User: The target is a DUF6966 domain-containing protein: MKPEDVRDDVARLAELLGEAVTLLERYGETRWASLLSASKRELLAGDAHGLLRLQNAFGGMGSLNDLLIMEANGHPVQRDDERNVNERLTALRSEISQLARKPSFDA

The starting antibody Fv, numbered sequentially along each chain, is: VH: EVQLVESGGGLVKPGGSLKLSCTASGFTVSNYPMSWVRQTPEKRLEWVAFIRVQPNEKYYPDTVKGRFTISRDNAENTLYLQMSSLKSEDTAIYYCARVYKQYYDYWGLGTTLTVSS VL: DIQMTQSPSSLSASLGGRVTITCKASQDIEDNVAWYQHKPGKGPRLLIHYASTLQPGIPSRFSGSGSGRDYSFSISNLEPEDVATYYCLQQIKNGSFGAGTKLELK

Predicted structure:
Amino acid sequence: MKPEDVRDDVARLAELLGEAVTLLERYGETRWASLLSASKRELLAGDAHGLLRLQNAFGGMGSLNDLLIMEANGHPVQRDDERNVNERLTALRSEISQLARKPSFDA
Amino acid sequence: EVQLVESGGGLVKPGGSLKLSCTASGFTVSNYPMSWVRQTPEKRLEWVAFIRVQPNEKYYPDTVKGRFTISRDNAENTLYLQMSSLKSEDTAIYYCARVYKQYYDYWGLGTTLTVSS
Amino acid sequence: DIQMTQSPSSLSASLGGRVTITCKASQDIEDNVAWYQHKPGKGPRLLIHYASTLQPGIPSRFSGSGSGRDYSFSISNLEPEDVATYYCLQQIKNGSFGAGTKLELK
């Protein structure tokens, strides 16, 4: 994998993390948002902790992969909006996870 | 008030099978990841089954994979653990636990499985 | 898999005293540690999550601290009701518990 391909992947990953942080903050998930924001900052600085932090956010039980944004869970979301919000969250998680697993990011 | 009530424990011979139940009240079981955690006679705690909100996302440690199956019945608000090919080392108190974020926030009182000849 | 090494395995302390229990993770767990109290015949009770955040209704004499791989849990002003076994838990990856610490009063 060429160095410029790694830079493009880092830039795309940072963009997706920014979108995820915005969504998580909007719906009251400030701890997850703070964790992903730190990951984004570390990735852009070339700090290996950025990728490790991100991988840890998606791997465990009750991790970001298990999050549902729901009024029933206390999130500030209207019931009619839950499906759309969670579909967007799932799309973001999927692409972030796929990029974070690329061999160029092997941590 | 959130409550989890396990049932179905008992005495089983090695190689036998048993199904545990966990009835939830005060929340909808399909909105949370759920787990079975056991306490061994040595007082160690270990998870043995985990189901995400999506029903096809089920996980097990290698020690029980292929022998244990977690499932849920959303109409009955109930979680299950089907256990087969039981071994003496499966002897434990089995707890149903709700996963919220990255910790277990509510647990039942447990149901005891004894696997003995 | 992440190993959680909990120390000590047991301790005995005086009423009104203070105890500290430690858990060391085999890798950085990003403050993803919870502490549980367990008494026979009951389910474990969550005391602290995310290293230092006290659950609602838990007395402030319980506390948690640490970062990276090294985490501590303390009880001050020990009361008879604190006789129990205490466990740490991480769930960054497949969840794992420390081996437990049995607390007794002298």

Model: Every structure and effect on binding discussed here comes from computational prediction, and none is measured.

User: Would a candidate with light Q91N and I92L, both in CDR-L3, bind less well than the starting design?

Model: No, it is predicted to bind about as well. Light N91 rests against target M61 as the glutamine does and adds a hydrogen bond to its backbone. Light L92 still meets target N56 but lacks the isoleucine's backbone hydrogen bond with target G60. The gain and loss may cancel, and the starting design remains the current lead.

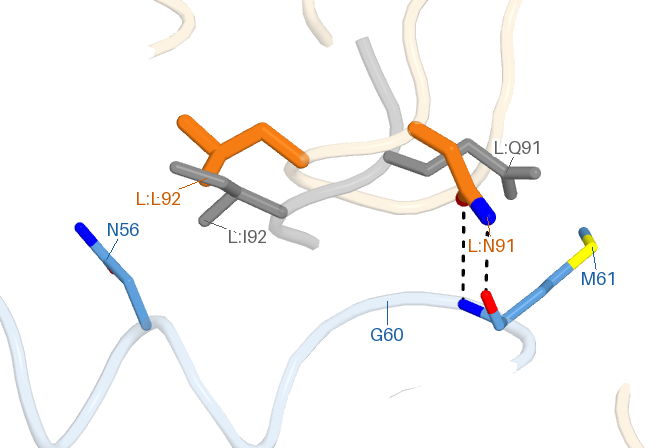
Light Q91N and I92L near target N56, G60 and M61, with old side chains gray, new ones orange and target residues blue. Each close-up shows one of several predicted models, with close polar atoms joined by dashes; a bond that most other predictions lack is treated as absent in the text.

User: Is combining heavy R52H in CDR-H2, heavy V99H in CDR-H3 and light K93S in CDR-L3 harmful or helpful?

Model: Very harmful, the prediction suggests. In the current lead, heavy R52 forms a salt bridge with target D66, while the other two residues only graze the loop around target M61. A mostly neutral histidine would replace that charge poorly, but this candidate cannot be placed reliably, so the cause is uncertain.

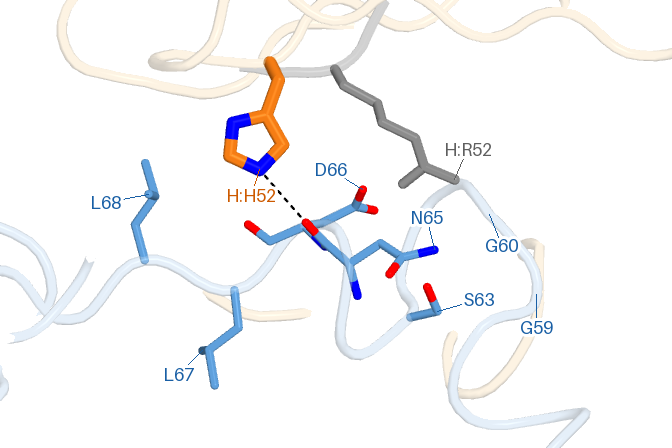
Heavy R52H with target D66 and its neighbors, including G60, S63 and N65.

User: What do heavy K101N and Q102N in CDR-H3, plus light K93N, do to binding?

Model: They weaken predicted binding. Heavy K101 ordinarily pairs with target E29, and heavy Q102 lies against target W32, G62 and S63. Asparagine is uncharged and shorter than either, so it may fall short of these partners, though the new contacts are too uncertain to read.

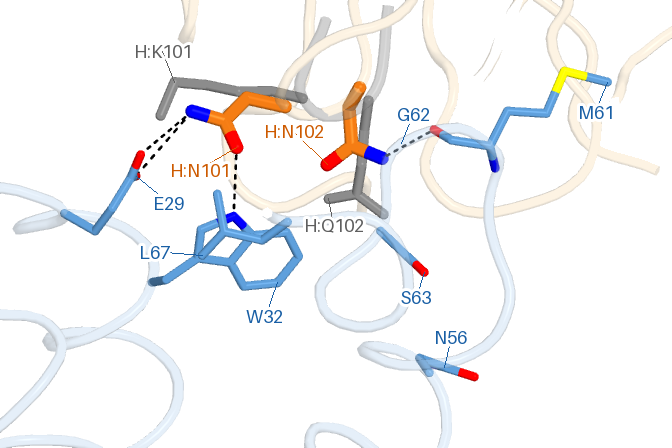
Heavy K101N and Q102N near target E29, W32, G62 and S63.

User: Is binding enhanced by heavy R52G together with light E30L in CDR-L1?

Model: No, it is expected to diminish. The changes remove the charges behind the salt bridges from heavy R52 to target D66 and from light E30 to target R53. Either loss could matter, and there is no dependable model of the new complex.

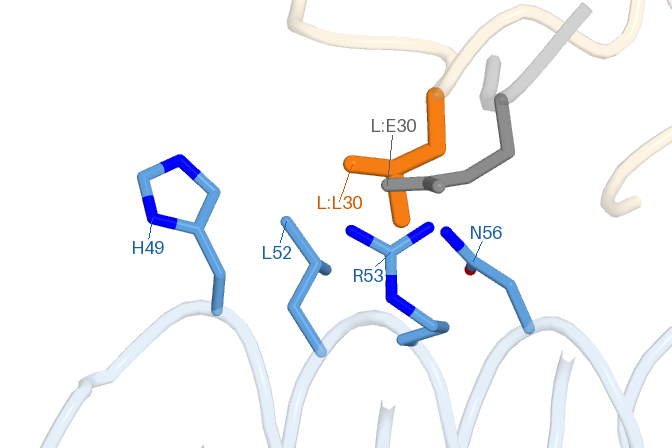
Light E30L with target H49, L52, R53 and N56.

User: Verdict on heavy Y32F in CDR-H1 with heavy F50L in CDR-H2?

Model: Detrimental, by prediction. Heavy Y32 hydrogen-bonds to target N73, and heavy F50 sits against target M61. The changes take away a hydroxyl at the first site and, at the second, an aromatic face of the kind methionine favors. Both are plausible costs, but the candidate's placement is unresolved.

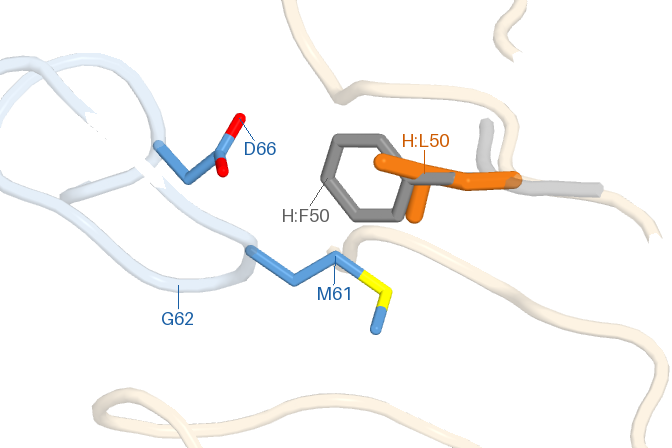
Heavy F50L beside target M61, G62 and D66.

User: Gain, loss or no change from heavy Y100A in CDR-H3, light Q27D in CDR-L1 and light G95K in CDR-L3?

Model: A large predicted loss. Beforehand, heavy Y100 only brushes target N73, light G95 brushes target M61, and light Q27 has no consistent partner. Such faint contacts do not explain the result, and no trustworthy new arrangement emerges. Lysine may simply need more room than the glycine's site offers.

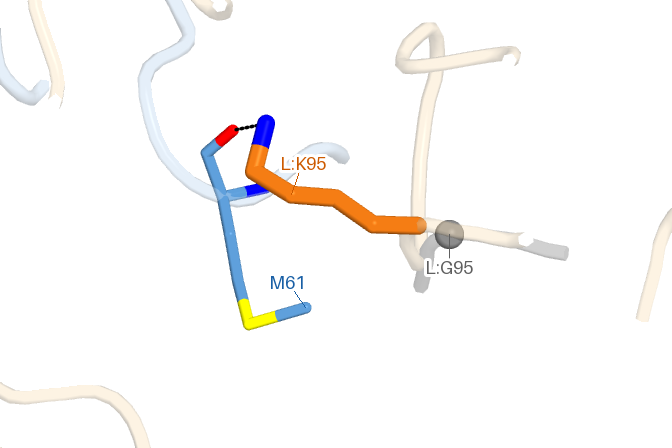
Light G95K next to target M61.

User: Would heavy Y32Q and R52L, with light Y50S in CDR-L2, bind less well than the current lead?

Model: Yes, far less well in the prediction. The original residues engage target N73, D66 and R31, respectively. Losing two aromatic rings and a positive charge could loosen all these sites at once, although where this candidate would sit is unclear.

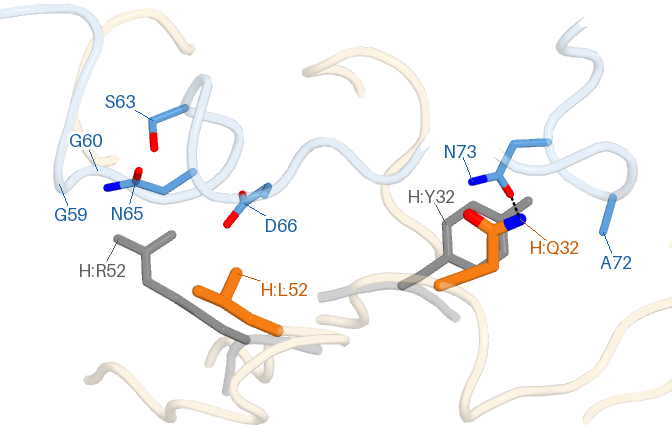
Heavy R52L and Y32Q with target residues including N65, D66 and N73.

User: Are heavy Q54R in CDR-H2, light N32V in CDR-L1 and light Q91N harmful or helpful together?

Model: Helpful, as modelled, and this becomes the current lead. Heavy Q54 and light N32 have no stable contacts, whereas heavy R54 hydrogen-bonds to target N65, despite the like charge of target R93 nearby, and light V32 grazes target R31. Light N91 again adds a bond to the backbone of target M61.

Elsewhere, heavy Y32 meets target M70 and heavy Y104 meets target M61, while heavy K101 loses its salt bridge. The new hydrogen bonds may contribute, but no change can be credited alone.

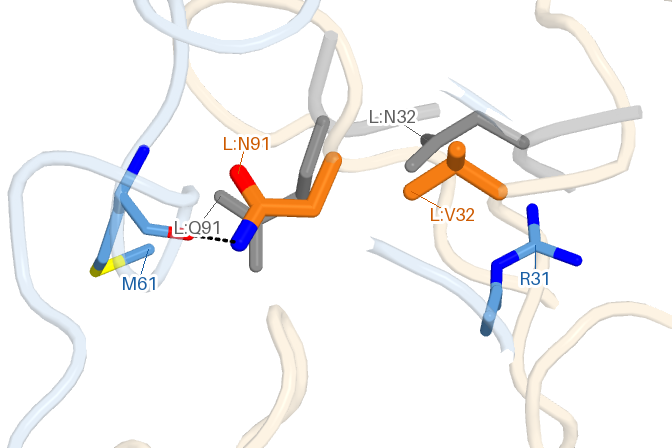
Light Q91N and N32V with target R31 and M61.

User: What do light I92L and N94P in CDR-L3 do to binding?

Model: They strengthen computed binding, and both are kept. Light L92 preserves the contact with target N56 and makes a backbone hydrogen bond with target G60 that the preceding lead lacks. Light P94 skims target G60 and M61, where asparagine has no lasting contact. Heavy R52 and V53 also gain hydrogen bonds to target G60 and D66, respectively. Since light I92L appeared earlier in a neutral pair, proline may help by shaping the loop, but the background differs too.

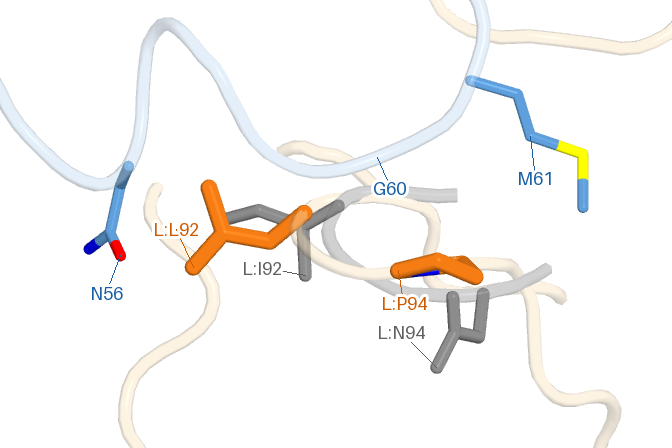
Light I92L and N94P near target N56, G60 and M61.

User: Is binding enhanced by heavy Y103R alone, in CDR-H3?

Model: Yes, predicted binding is enhanced, and the change joins the current lead. Neither tyrosine nor arginine holds a contact with the target here, so the effect is probably indirect. Neighboring heavy Q102 gains a backbone hydrogen bond with target G62 and contact with target S63, while heavy V53 loses its bond to target D66 and its contact with target L68.

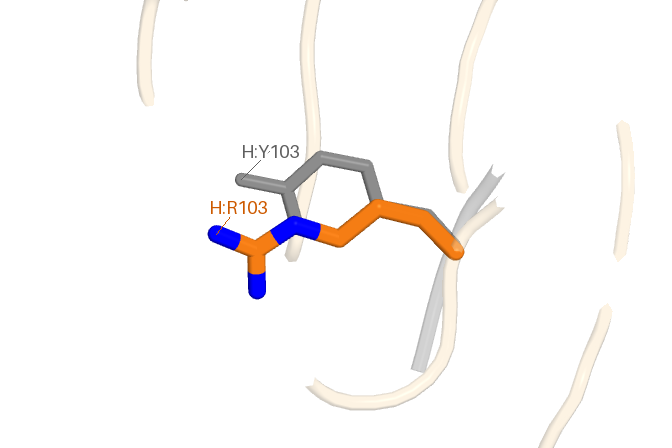
Heavy Y103R, with no target residue close enough to draw.

User: Verdict on light K93L and G95D in CDR-L3?

Model: Detrimental in the model. Glancing contacts become closer ones, with light L93 against target G60 and M61 and light D95 against M61. However, light N91 trades its packing and hydrogen bond at target M61 for a bond between backbones, and light E30 loses a bond to target R31. A carboxylate beside a nonpolar methionine may also be costly.

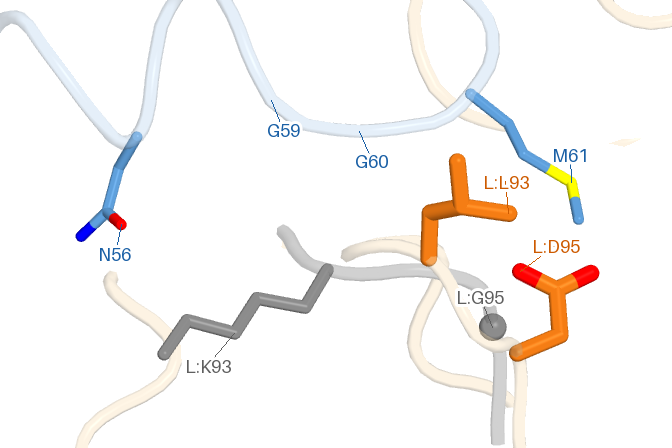
Light K93L and G95D with target N56, G59, G60 and M61.

User: Gain, loss or no change from heavy F50M with light L92F?

Model: A predicted loss. Heavy M50 still touches target M61 and light F92 still touches target N56, but the latter's backbone bond with target G60 disappears. Heavy W47, in the framework, parts from target M61, and light E30 loses its bond to target N56. New contacts from heavy Y32 and R52 apparently do not compensate.

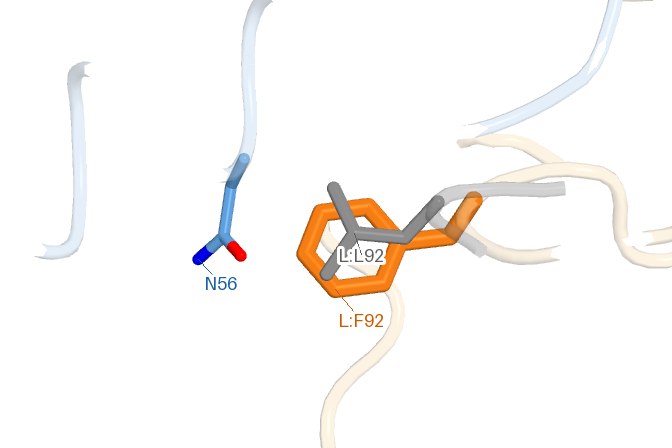
Light L92F beside target N56.

User: Would heavy R52F, with heavy Y104H in CDR-H3, bind less well than the current lead?

Model: Yes, weaker binding is expected. Heavy F52 reaches target D66 but cannot supply arginine's salt bridge or its hydrogen bond to target G60. Heavy H104 hardly reaches target M61, which the larger tyrosine leans on. These losses seem to outweigh the renewed contacts of heavy V53 with target D66 and L68.

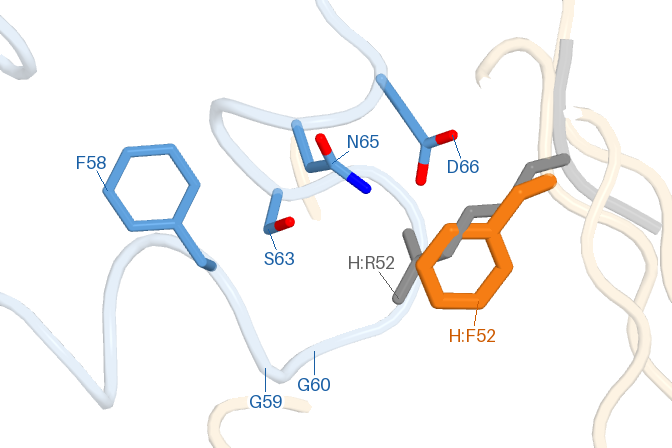
Heavy R52F among target F58, G59, G60, S63, N65 and D66.

User: Is heavy P33A in CDR-H1, paired with heavy F50W, harmful or helpful?

Model: Helpful, according to the prediction, and both carry forward. Heavy A33 retains proline's contact with target D66, and heavy W50 covers target G60 as well as M61. Heavy R52 gains hydrogen bonds to target F58 and S63, and heavy V53 to target D66, though heavy Q102 slips off target S63. A broader ring and a smaller neighbor may together seat this target loop better.

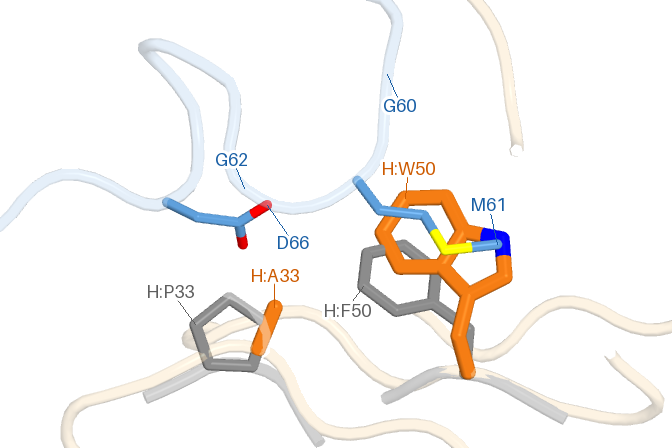
Heavy F50W and P33A with target G60, M61, G62 and D66.

User: What do heavy V99D and light Y50E do to binding?

Model: They sharply weaken modelled binding. Light E50 keeps tyrosine's contact with target R31 and even adds a salt bridge. Heavy D99, however, puts a charge against target M61 and G62, where valine offers M61 a nonpolar surface, and heavy R52 loses its bond to target S63. Burying the aspartate may cost more than the salt bridge returns.

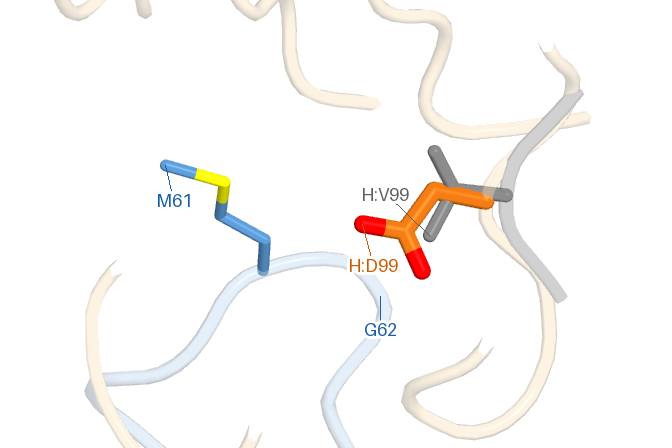
Heavy V99D next to target M61 and G62.

User: Is binding enhanced by heavy Y32K with light E30K?

Model: No, it is predicted to be greatly diminished. Heavy K32 hydrogen-bonds to target N73 but lacks the ring's packing. Light K30 touches target N56 without glutamate's bonds to target R31 and N56. Heavy Q102 gains bonds to the target backbone while heavy R52 loses its own, suggesting a shifted fit, perhaps because lysine is unwelcome near target R31 and R53.

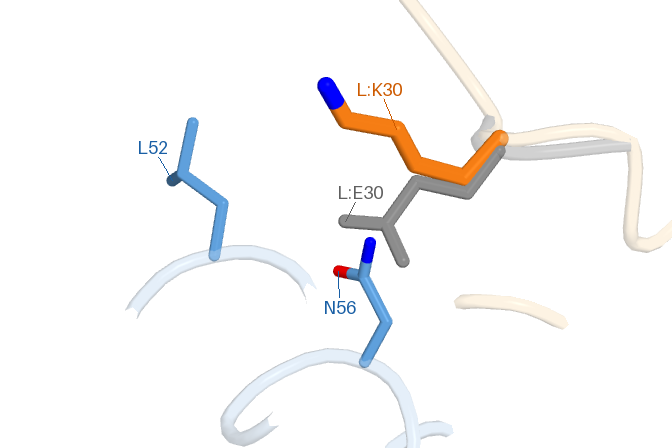
Light E30K near target L52 and N56, with the old binder overlaid on the new pose.

User: Verdict on heavy Q102Y with light N91Y?

Model: Strongly detrimental, as computed. Heavy Y102 keeps glutamine's contacts with target W32 and G62 and adds others, including hydrogen bonds to the backbone of target N56 and A57. Yet light Y91 loses asparagine's faint touch on target M61, and heavy R52 gives up bonds to target G60 and S63 and packing against D66. The added bulk may win local contacts while displacing others.

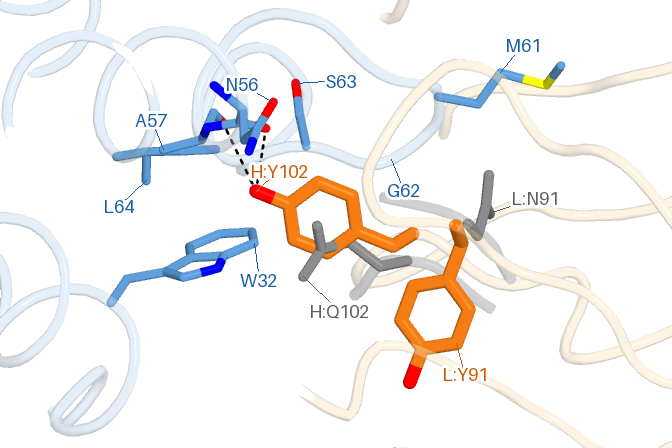
Heavy Q102Y and light N91Y with target residues including W32, N56, A57, M61 and G62.

User: Gain, loss or no change from heavy R52K and Y104L?

Model: A loss is predicted. Heavy K52 preserves the salt bridge with target D66 but not arginine's hydrogen bonds to target F58, G60 and S63, so charge alone may be insufficient. Heavy L104 also draws back from target M61, and heavy K101 loses its backbone bond with target G62, so the blame cannot be assigned to one change.

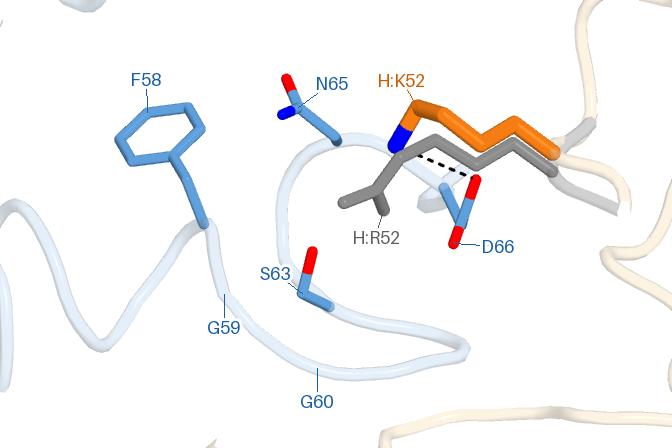
Heavy R52K among target F58, G59, G60, S63, N65 and D66.

User: Which design comes out best overall?

Model: The one with heavy P33A, F50W, Q54R and Y103R and light N32V, Q91N, I92L and N94P. Its interface is modelled with confidence, and it is predicted to bind far better than the start: VH: EVQLVESGGGLVKPGGSLKLSCTASGFTVSNYAMSWVRQTPEKRLEWVAWIRVRPNEKYYPDTVKGRFTISRDNAENTLYLQMSSLKSEDTAIYYCARVYKQRYDYWGLGTTLTVSS VL: DIQMTQSPSSLSASLGGRVTITCKASQDIEDVVAWYQHKPGKGPRLLIHYASTLQPGIPSRFSGSGSGRDYSFSISNLEPEDVATYYCLQNLKPGSFGAGTKLELK

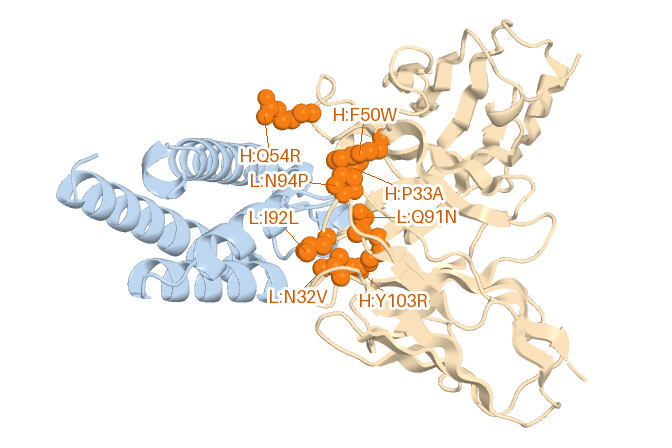
The whole final complex, with the target pale blue, the binder pale orange and side chains that differ from the start as orange spheres.

User: What does this target want from a binder?

Model: The predictions favor a nonpolar, largely aromatic cradle for target M61, built from heavy W47, W50, V99 and Y104. They also favor arginine at heavy 52, which pairs with target D66 and hydrogen-bonds to target F58, G60 and S63, with small heavy A33 and V53 also against D66. Every candidate replacing that arginine fares worse, though each carries other changes.

Around this core, heavy Y32 and Y100 offer rings to target N73, heavy K101 pairs with target E29, and heavy Q102 meets target W32 and G62. Acidic light E30, aromatic light Y50 and aliphatic light L92 cover target R31 and N56. Arginine at heavy 103 helps without a steady contact of its own.

Judging from combined changes, the predictions argue against charges beside target M61, smaller side chains in its cradle, leucine or lysine at light 30, and bulky rings at light 91, light 92 or heavy 102. Added contacts appear to be of little use when the network around heavy R52 is disturbed.